# Nanobody design against an HNH nuclease domain

The target was an HNH nuclease domain-containing protein from Cupriavidus taiwanensis.

Target sequence: MSSQKFSAAQREAIYKAHNGKCVYTRQLLDLASFHIDHVVPEELADDQTALEEVKRKLNLDEKFDLFGYANLLLATPGANMQKGSRVFNPDDCRFYLGIAEAKKPDVLGHLRVIAS

Starting nanobody, numbered sequentially rather than by an antibody scheme: QVQLVESGGGLVQPGGSLRLSCAASGSTFGISMTGWYRQAPGKQRELVAHIFSSGGTNYADSVKGRFTISRDNAKNTVYLQMNSLKPEDTAVYYCNEIRVEPDDDTGGYREVEDSWGQGTQVTVSS

Predicted starting complex, target first:
């Protein structure tokens, strides 16, 4: 399965909303060399049973969008040191989802500015 | 309002141990992540370890198995136990916290990040 693709405008909006920082290392990232990471792994789109179990464990809304901005974070290209288990215990995952949710309005706002 | 103060650094021989403390002045609520970071001269600040308010932990590969991060909720303090210290562990060590809090103005959430402090020097040298 191919990874989710992002336009230049989407990448810039996400970068700006997250203040250009890697969520795992807190290092400032270059706009040309950052990665976008999914808190709930995107490969779960191909395993509905596993996805529903993760949503239940995390108490996620039926409207939760695996590909939405509330599931996306910035990371370094070599985020292997921060990769560990991408789906930690529920409370750890809720922290990362909370960050992404907090930034979603800013992403949308930056997209509107870029599009105008 | 929360402030974090680092302490416990010093000079130690290779193979030695130190315990760093990150004391909070005040209390936090909600979901948080407290991390220890280090910066050696001429290098960028890098993650050493972090601990979530839930108790989950992560470590940089370079310290895994040698360092342990822990939290004492009664003292509002996060510790970094550093064992089997090596010269490459020499750096200024900082603690910092990110919190996720409800934002009553928007009905959503906001990220709150503390300012970086002065840090505590760790020097591993024979």
């Amino acid at each position: 399965m191919s990874s989710q693709k992002f336009s230049a405008a989407q990448r810039e909006a996400i970068y700006k909303a997250h203040n250009g920082k890697c969520v795992y290392t807190r290092q400032l990232l270059d706009l040309a060399s950052f990665h976008i990471d999914h808190v709930v792994p995107e490969e779960l789109a191909d395993d509905q049973t596993a996805l529903e179990e993760v949503k239940r464990k995390l108490n996620l809304d039926e409207k939760f969008d695996l590909f939405g901005y509330a599931n996306l974070l910035l990371a370094t290209p070599g985020a292997n040191m921060q990769k560990g288990s991408r789906v930690f215990n529920p409370d750890d995952c809720r922290f990362y989802l909370g960050i992404a949710e907090a930034k979603k309005p800013d992403v949308l706002g930056h997209l509107r500015v870029i599009a105008s | 309002q929360v402030q974090l103060v680092e302490s416990g650094g010093g000079l130690v021989q290779p193979g030695g141990s130190l315990r760093l403390s990150c004391a909070a002045s005040g209390s936090t609520f909600g979901i948080s992540m407290t991390g220890w970071y280090r910066q050696a001269p001429g290098k960028q600040r890098e993650l050493v370890a972090h601990i979530f308010s839930s108790g989950g932990t992560n470590y940089a590969d370079s310290v895994k198995g040698r360092f342990t991060i822990s939290r004492d909720n009664a003292k509002n303090t996060v510790y970094l136990q550093m064992n089997s210290l090596k010269p490459e562990d020499t750096a200024v060590y900082y603690c910092n916290e990110i919190r996720v809090e409800p934002d009553d103005d928007t009905g959503g959430y906001r990220e709150v990040e503390d300012s970086w402090g002065q840090g505590t020097q760790v020097t591993v040298s024979s």

All structures here, and every gain or loss in binding, were computed rather than measured.

## CDR1 and CDR2 at the target helix

The first mutant carried T28→I in the binder's CDR1 and was predicted to underperform its parent, the starting design. Neither side chain kept a steady contact with the target. Elsewhere, binder D114 gained salt bridges to target K21 and R26, while contacts including the hydrogen bond from binder N96 to target R26 disappeared. These indirect shifts did not clearly explain the result, and the change was dropped.

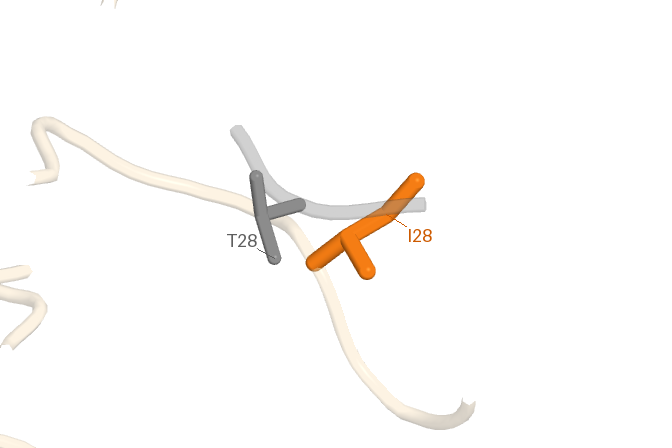
T28→I, with no target residue near enough to draw; close-ups show the old side chain in gray, the new one in orange and target residues in blue. Only one of the repeated predictions is pictured each time, with dashes for its possible hydrogen bonds; some don't hold up in repeat predictions, and the text doesn't count them.

M33→F + Y59→P greatly reduced predicted binding. M33 in CDR1 had rested against target F95, whereas Y59 in CDR2 had no lasting contact. The mutant could not be placed reliably on the target. A rigid ring may have fitted poorly where flexible methionine lay, or proline may have distorted the backbone. The parent was kept.

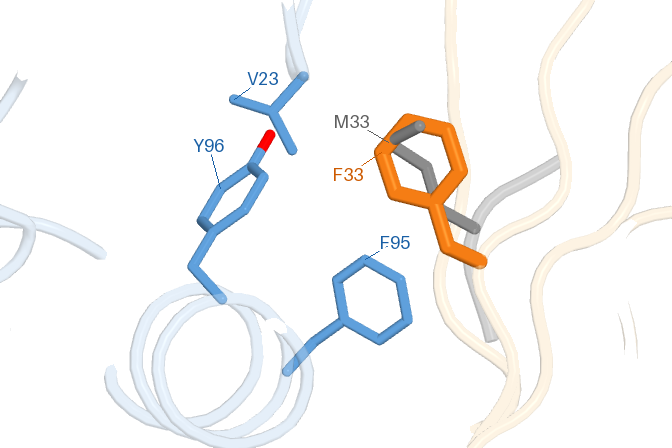
M33→F with target V23, F95 and Y96.

The sequence containing S54→V + G108→R was predicted to bind more tightly. In CDR2, valine kept serine's contact with target D91 but gave up its hydrogen bond to target D92, which bonded to the backbone of binder G56 instead. In CDR3, R108 formed a salt bridge with target E101, where glycine had offered nothing. Binder D114 also paired with target K21 and R26, although binder R45 and N96 lost hydrogen bonds. The added charge pairing plausibly helped, but neither change was tested alone. This mutant became the parent.

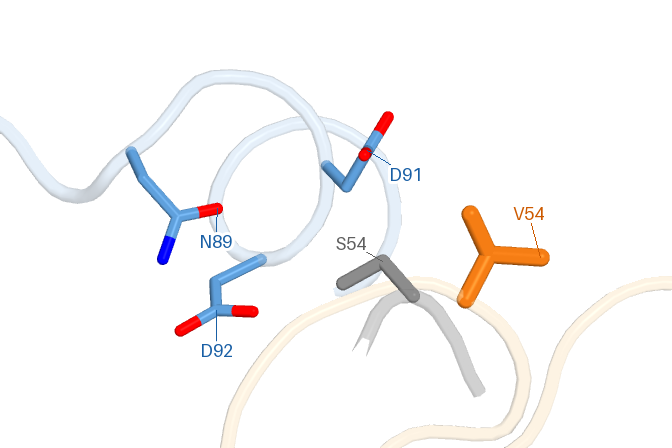
S54→V with target N89, D91 and D92.

When F52→L was introduced into CDR2, predicted binding became much looser. The phenylalanine had lain against D92, F95 and Y96 on the target helix. Leucine no longer reached Y96, and the backbone bond from binder G56 to target D92 also vanished. This single change suggested that the aromatic patch needed the breadth of a ring, beyond hydrophobicity alone. F52 stayed.

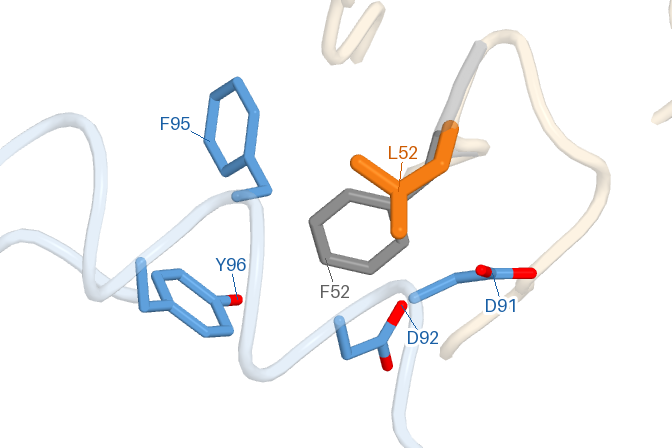
F52→L with target D91, D92, F95 and Y96.

## CDR3 and CDR2 along the charged edges

The modeled complex suggested that S32→G + R108→K + D114→F loosened binding greatly. In CDR1, glycine lost serine's faint contact with target F95. In CDR3, K108 only grazed target E101, and F114 could not replace aspartate's salt bridges to target K21 and R26. The binder's G56 backbone bond went too, though a few contacts appeared elsewhere. Lost charge pairing was a likely cause, but the blame could not be divided. None of these changes was kept.

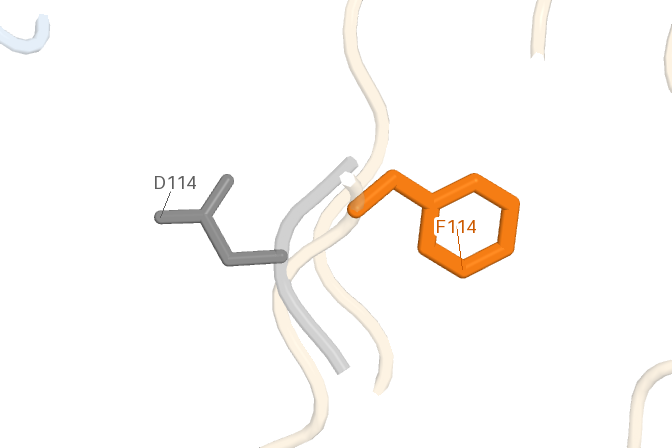
D114→F, with the old binder laid onto the new pose and no target residue close enough to draw.

G55→V + V112→T was likely to be highly detrimental to binding. G55 in CDR2 had brushed target D91 and D92, and V112 in CDR3 had nestled against target I99 and K103. No dependable complex emerged for the mutant. Valine may have strained a turn that relied on glycine's flexibility, or threonine may have put a hydroxyl into a nonpolar contact. The parent remained.

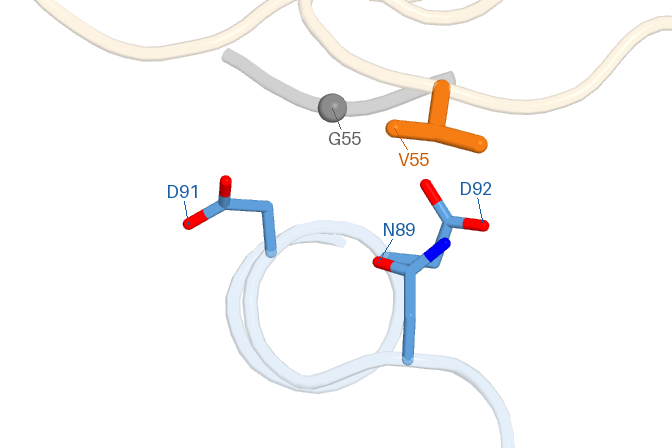
G55→V with target N89, D91 and D92.

The binder carrying I31→L + M33→L + F52→L was predicted to fall far short of the parent. Both CDR1 leucines still touched target F95, and L31 added target R94, but L52 again missed target Y96. Binder E111 gained a salt bridge to target K103, while the G56 backbone bond and the R108 salt bridge were lost. Since F52→L had been so costly alone, this discarded mutant revealed little about the other two changes.

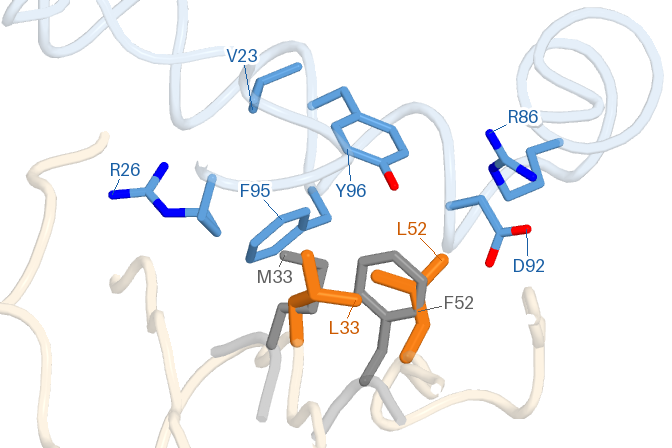
F52→L and M33→L with target V23, R26, R86, D92, F95 and Y96.

The computed effect of R110→Y in CDR3 was to reduce binding. Arginine had only skimmed target A102 and P105, whereas tyrosine settled against target G98, E101 and A102. Closer contact therefore did not mean a better design. Losing a positive charge near target E101 may have mattered, but the contacts did not establish a cause. R110 was retained.

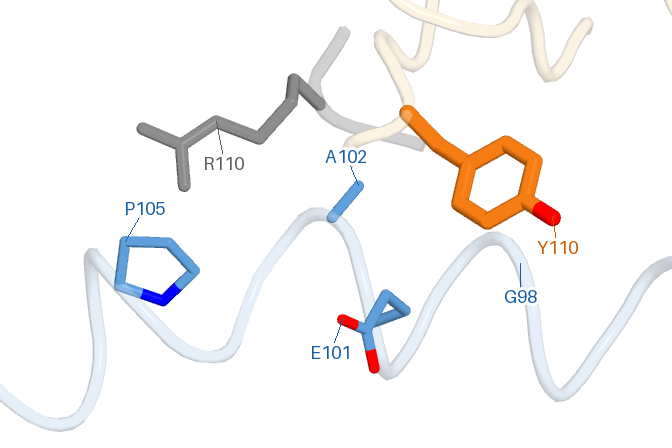
R110→Y with target G98, E101, A102 and P105.

The sequence containing V54→K was predicted to bind far more loosely. Lysine might have seemed a natural partner for target D91, yet it merely lay against that residue, as valine had, without forming a salt bridge. The backbone bond from binder G56 to target D92 was lost. A long, charged side chain perhaps unsettled a CDR2 turn that had accommodated serine and valine. V54 stayed.

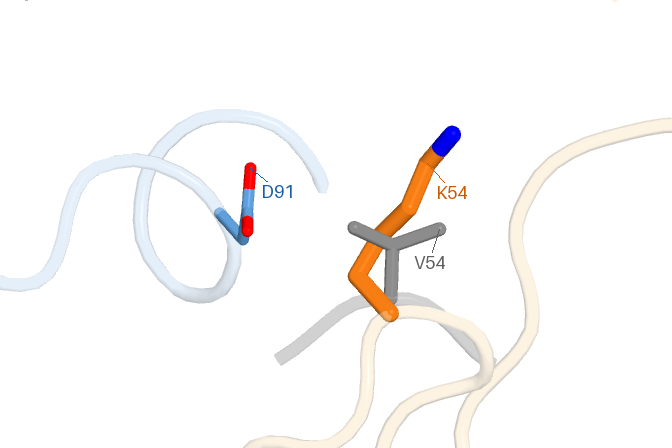
V54→K with target D91.

With I31→L + G56→S + E111→H, the model gave tighter binding. L31 extended the CDR1 contact from target F95 to R94. In CDR2, S56 preserved the backbone bond to target D92 and added a side-chain hydrogen bond, a natural role for a small hydroxyl beside a carboxylate. In CDR3, H111 only brushed target A102, as glutamate had, while the backbone of binder Y109 gained a bond to target E101. No change could be credited separately, and all three passed into the new parent.

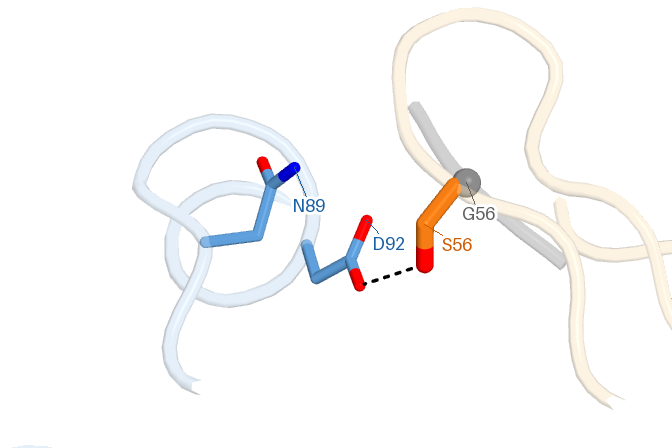
G56→S with target N89 and D92.

The modeled complex indicated that N58→S + V112→I loosened binding. In CDR2, serine lost asparagine's marginal contact with target R86. In CDR3, isoleucine kept target I99 and K103 and added A102. However, binder S56 lost its backbone bond to target D92, and binder D114 its salt bridge to target K21. The extra bulk may have nudged the binder out of register, although N58→S could also have been responsible. The parent was kept.

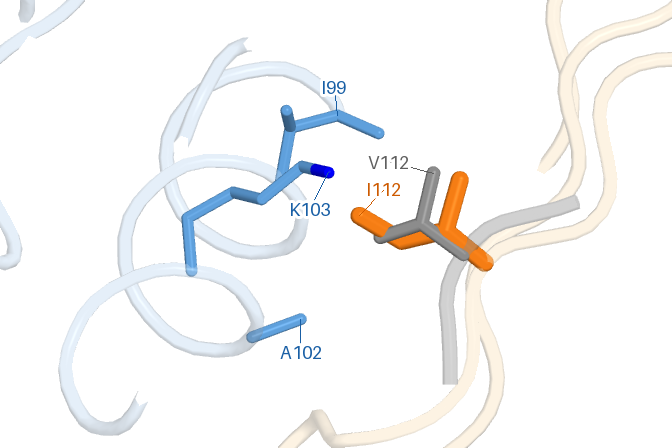
V112→I with target I99, A102 and K103.

## The surface around target F95

L31→Y + F52→Y was expected to be strongly detrimental to binding. Y31 added target D91 to the R94 and F95 contacts, and Y52 kept phenylalanine's partners while hydrogen bonding to target Y96. Binder S56 gained a bond to target N89 but lost its backbone bond to target D92, and binder Y109 lost its backbone bonds to target E101 and A102. The larger side chains may have gained local contacts at the expense of the overall fit. Both were dropped.

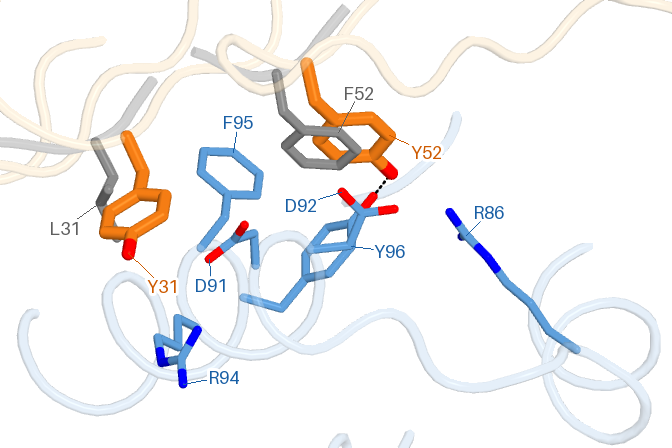
F52→Y and L31→Y with target R86, D91, D92, R94, F95 and Y96.

The binder carrying L31→F + F52→Y was also predicted to underperform the parent by a wide margin. F31 touched the same target residues as leucine, and Y52 again bonded to target Y96. Binder S56 once more traded its backbone bond to target D92 for a bond to target N89, and binder R110 left target P105. The repeated pattern cast suspicion on the Y52 hydroxyl, but both mutants also had a ring at position 31. The parent stood.

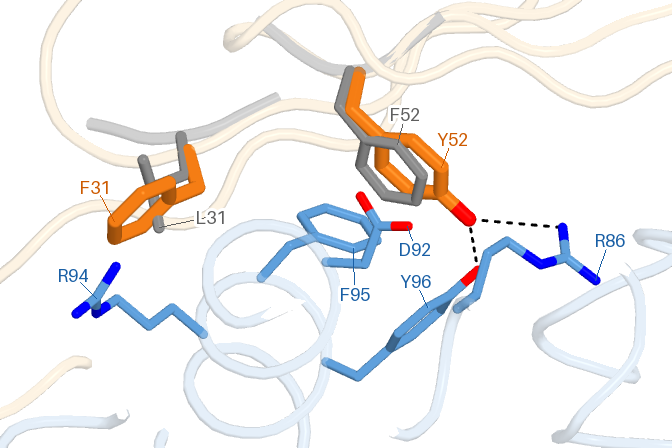
F52→Y and L31→F with target R86, D92, R94, F95 and Y96.

The computed effect of I98→L in CDR3 was to improve binding. Leucine kept isoleucine's contacts with target R26 and F95 and also reached target I99, although binder Y109 lost its backbone bond to target E101. Because the two side chains are isomers, the gain probably came from shape: moving the branch outward seemed to fill this nonpolar site better. This mutant became the parent.

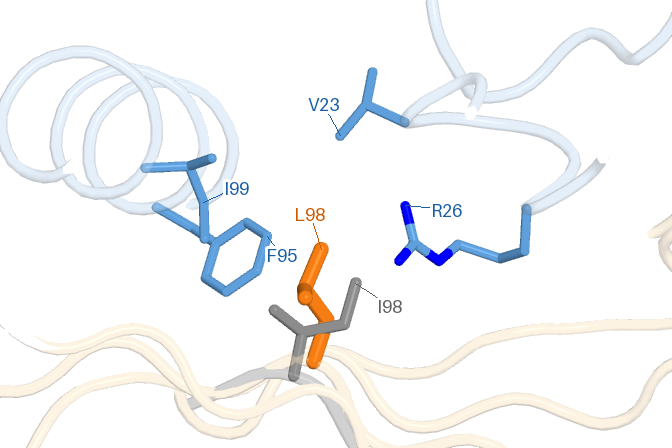
I98→L with target V23, R26, F95 and I99.

The sequence containing S56→I + N58→S + N96→L was predicted to bind far more loosely. In the parent, binder S56 had hydrogen bonded to target D92, binder N58 had grazed the same residue, and N96 in CDR3 had hydrogen bonded to target R26. The mutant had no trustworthy placement. Hydrophobic replacements at 56 and 96 plausibly left charged target groups without partners, and the changes were discarded.

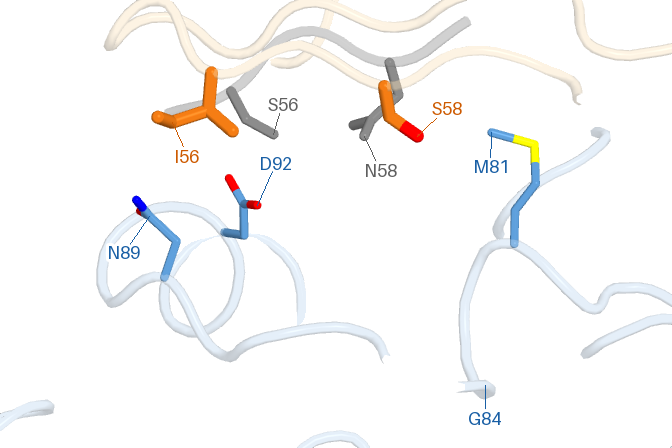
S56→I and N58→S with target M81, G84, N89 and D92.

When L31→E + M33→W + D114→W was introduced, predicted binding again became much looser. Binder L31 and M33 had covered target F95, with M33 also reaching target Y96, and binder D114 had paired with target K21 and R26. The model found no convincing arrangement for this mutant. A charge beside the aromatic patch, crowding by tryptophan or the removal of the acid could each have contributed. The parent was retained.

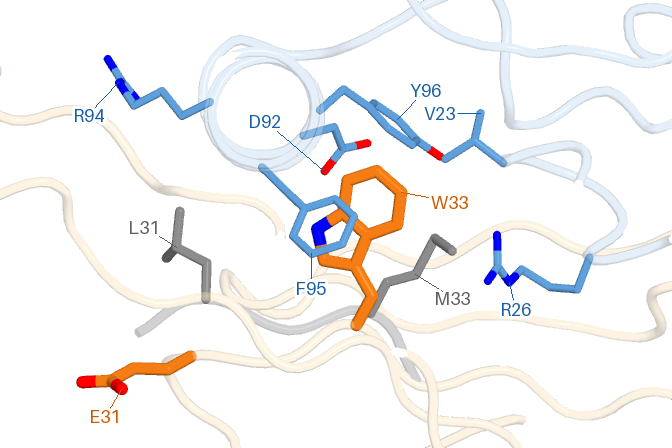
M33→W and L31→E, with the mutant laid onto the earlier design's pose, beside target V23, R26, D92, R94, F95 and Y96.

## What this target wanted

The best design carried I31→L + S54→V + G56→S + I98→L + G108→R + E111→H. It had a confidently modeled interface and was predicted to bind far better than the starting nanobody.

Final sequence: QVQLVESGGGLVQPGGSLRLSCAASGSTFGLSMTGWYRQAPGKQRELVAHIFSVGSTNYADSVKGRFTISRDNAKNTVYLQMNSLKPEDTAVYYCNELRVEPDDDTGRYRHVEDSWGQGTQVTVSS

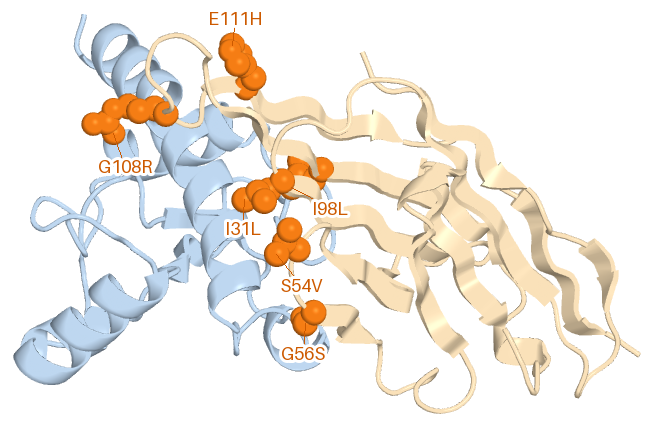
The whole final complex, with the target in pale blue, the binder in pale orange and side chains that differ from the start as orange spheres.

The predictions favored a closely fitted hydrophobic core around target F95, Y96 and I99, supplied by binder L31, M33, F52, L98 and V100, with V112 alongside. The clearest evidence supported a phenylalanine ring at 52 and leucine over isoleucine at 98.

Around that core, they favored small CDR2 residues near target D91 and D92, with a hydrogen bond donor at 56, and complementary charges in CDR3: R108 for target E101 and D114 for target K21 and R26. Binder N96 and framework Y37 and W116 also met target R26, while framework Q44 and R45 hydrogen bonded to target Q27.

The predictions argued against leucine at 52, lysine at 54, tyrosine at 110 and isoleucine at 28. Less certainly, because these came in combinations, they disfavored rings at 31 or 33, tyrosine at 52, and hydrophobic replacements at 55, 56, 96 or 114. Added contacts were a poor guide on their own, particularly when the backbone bond from binder position 56 to target D92 was lost.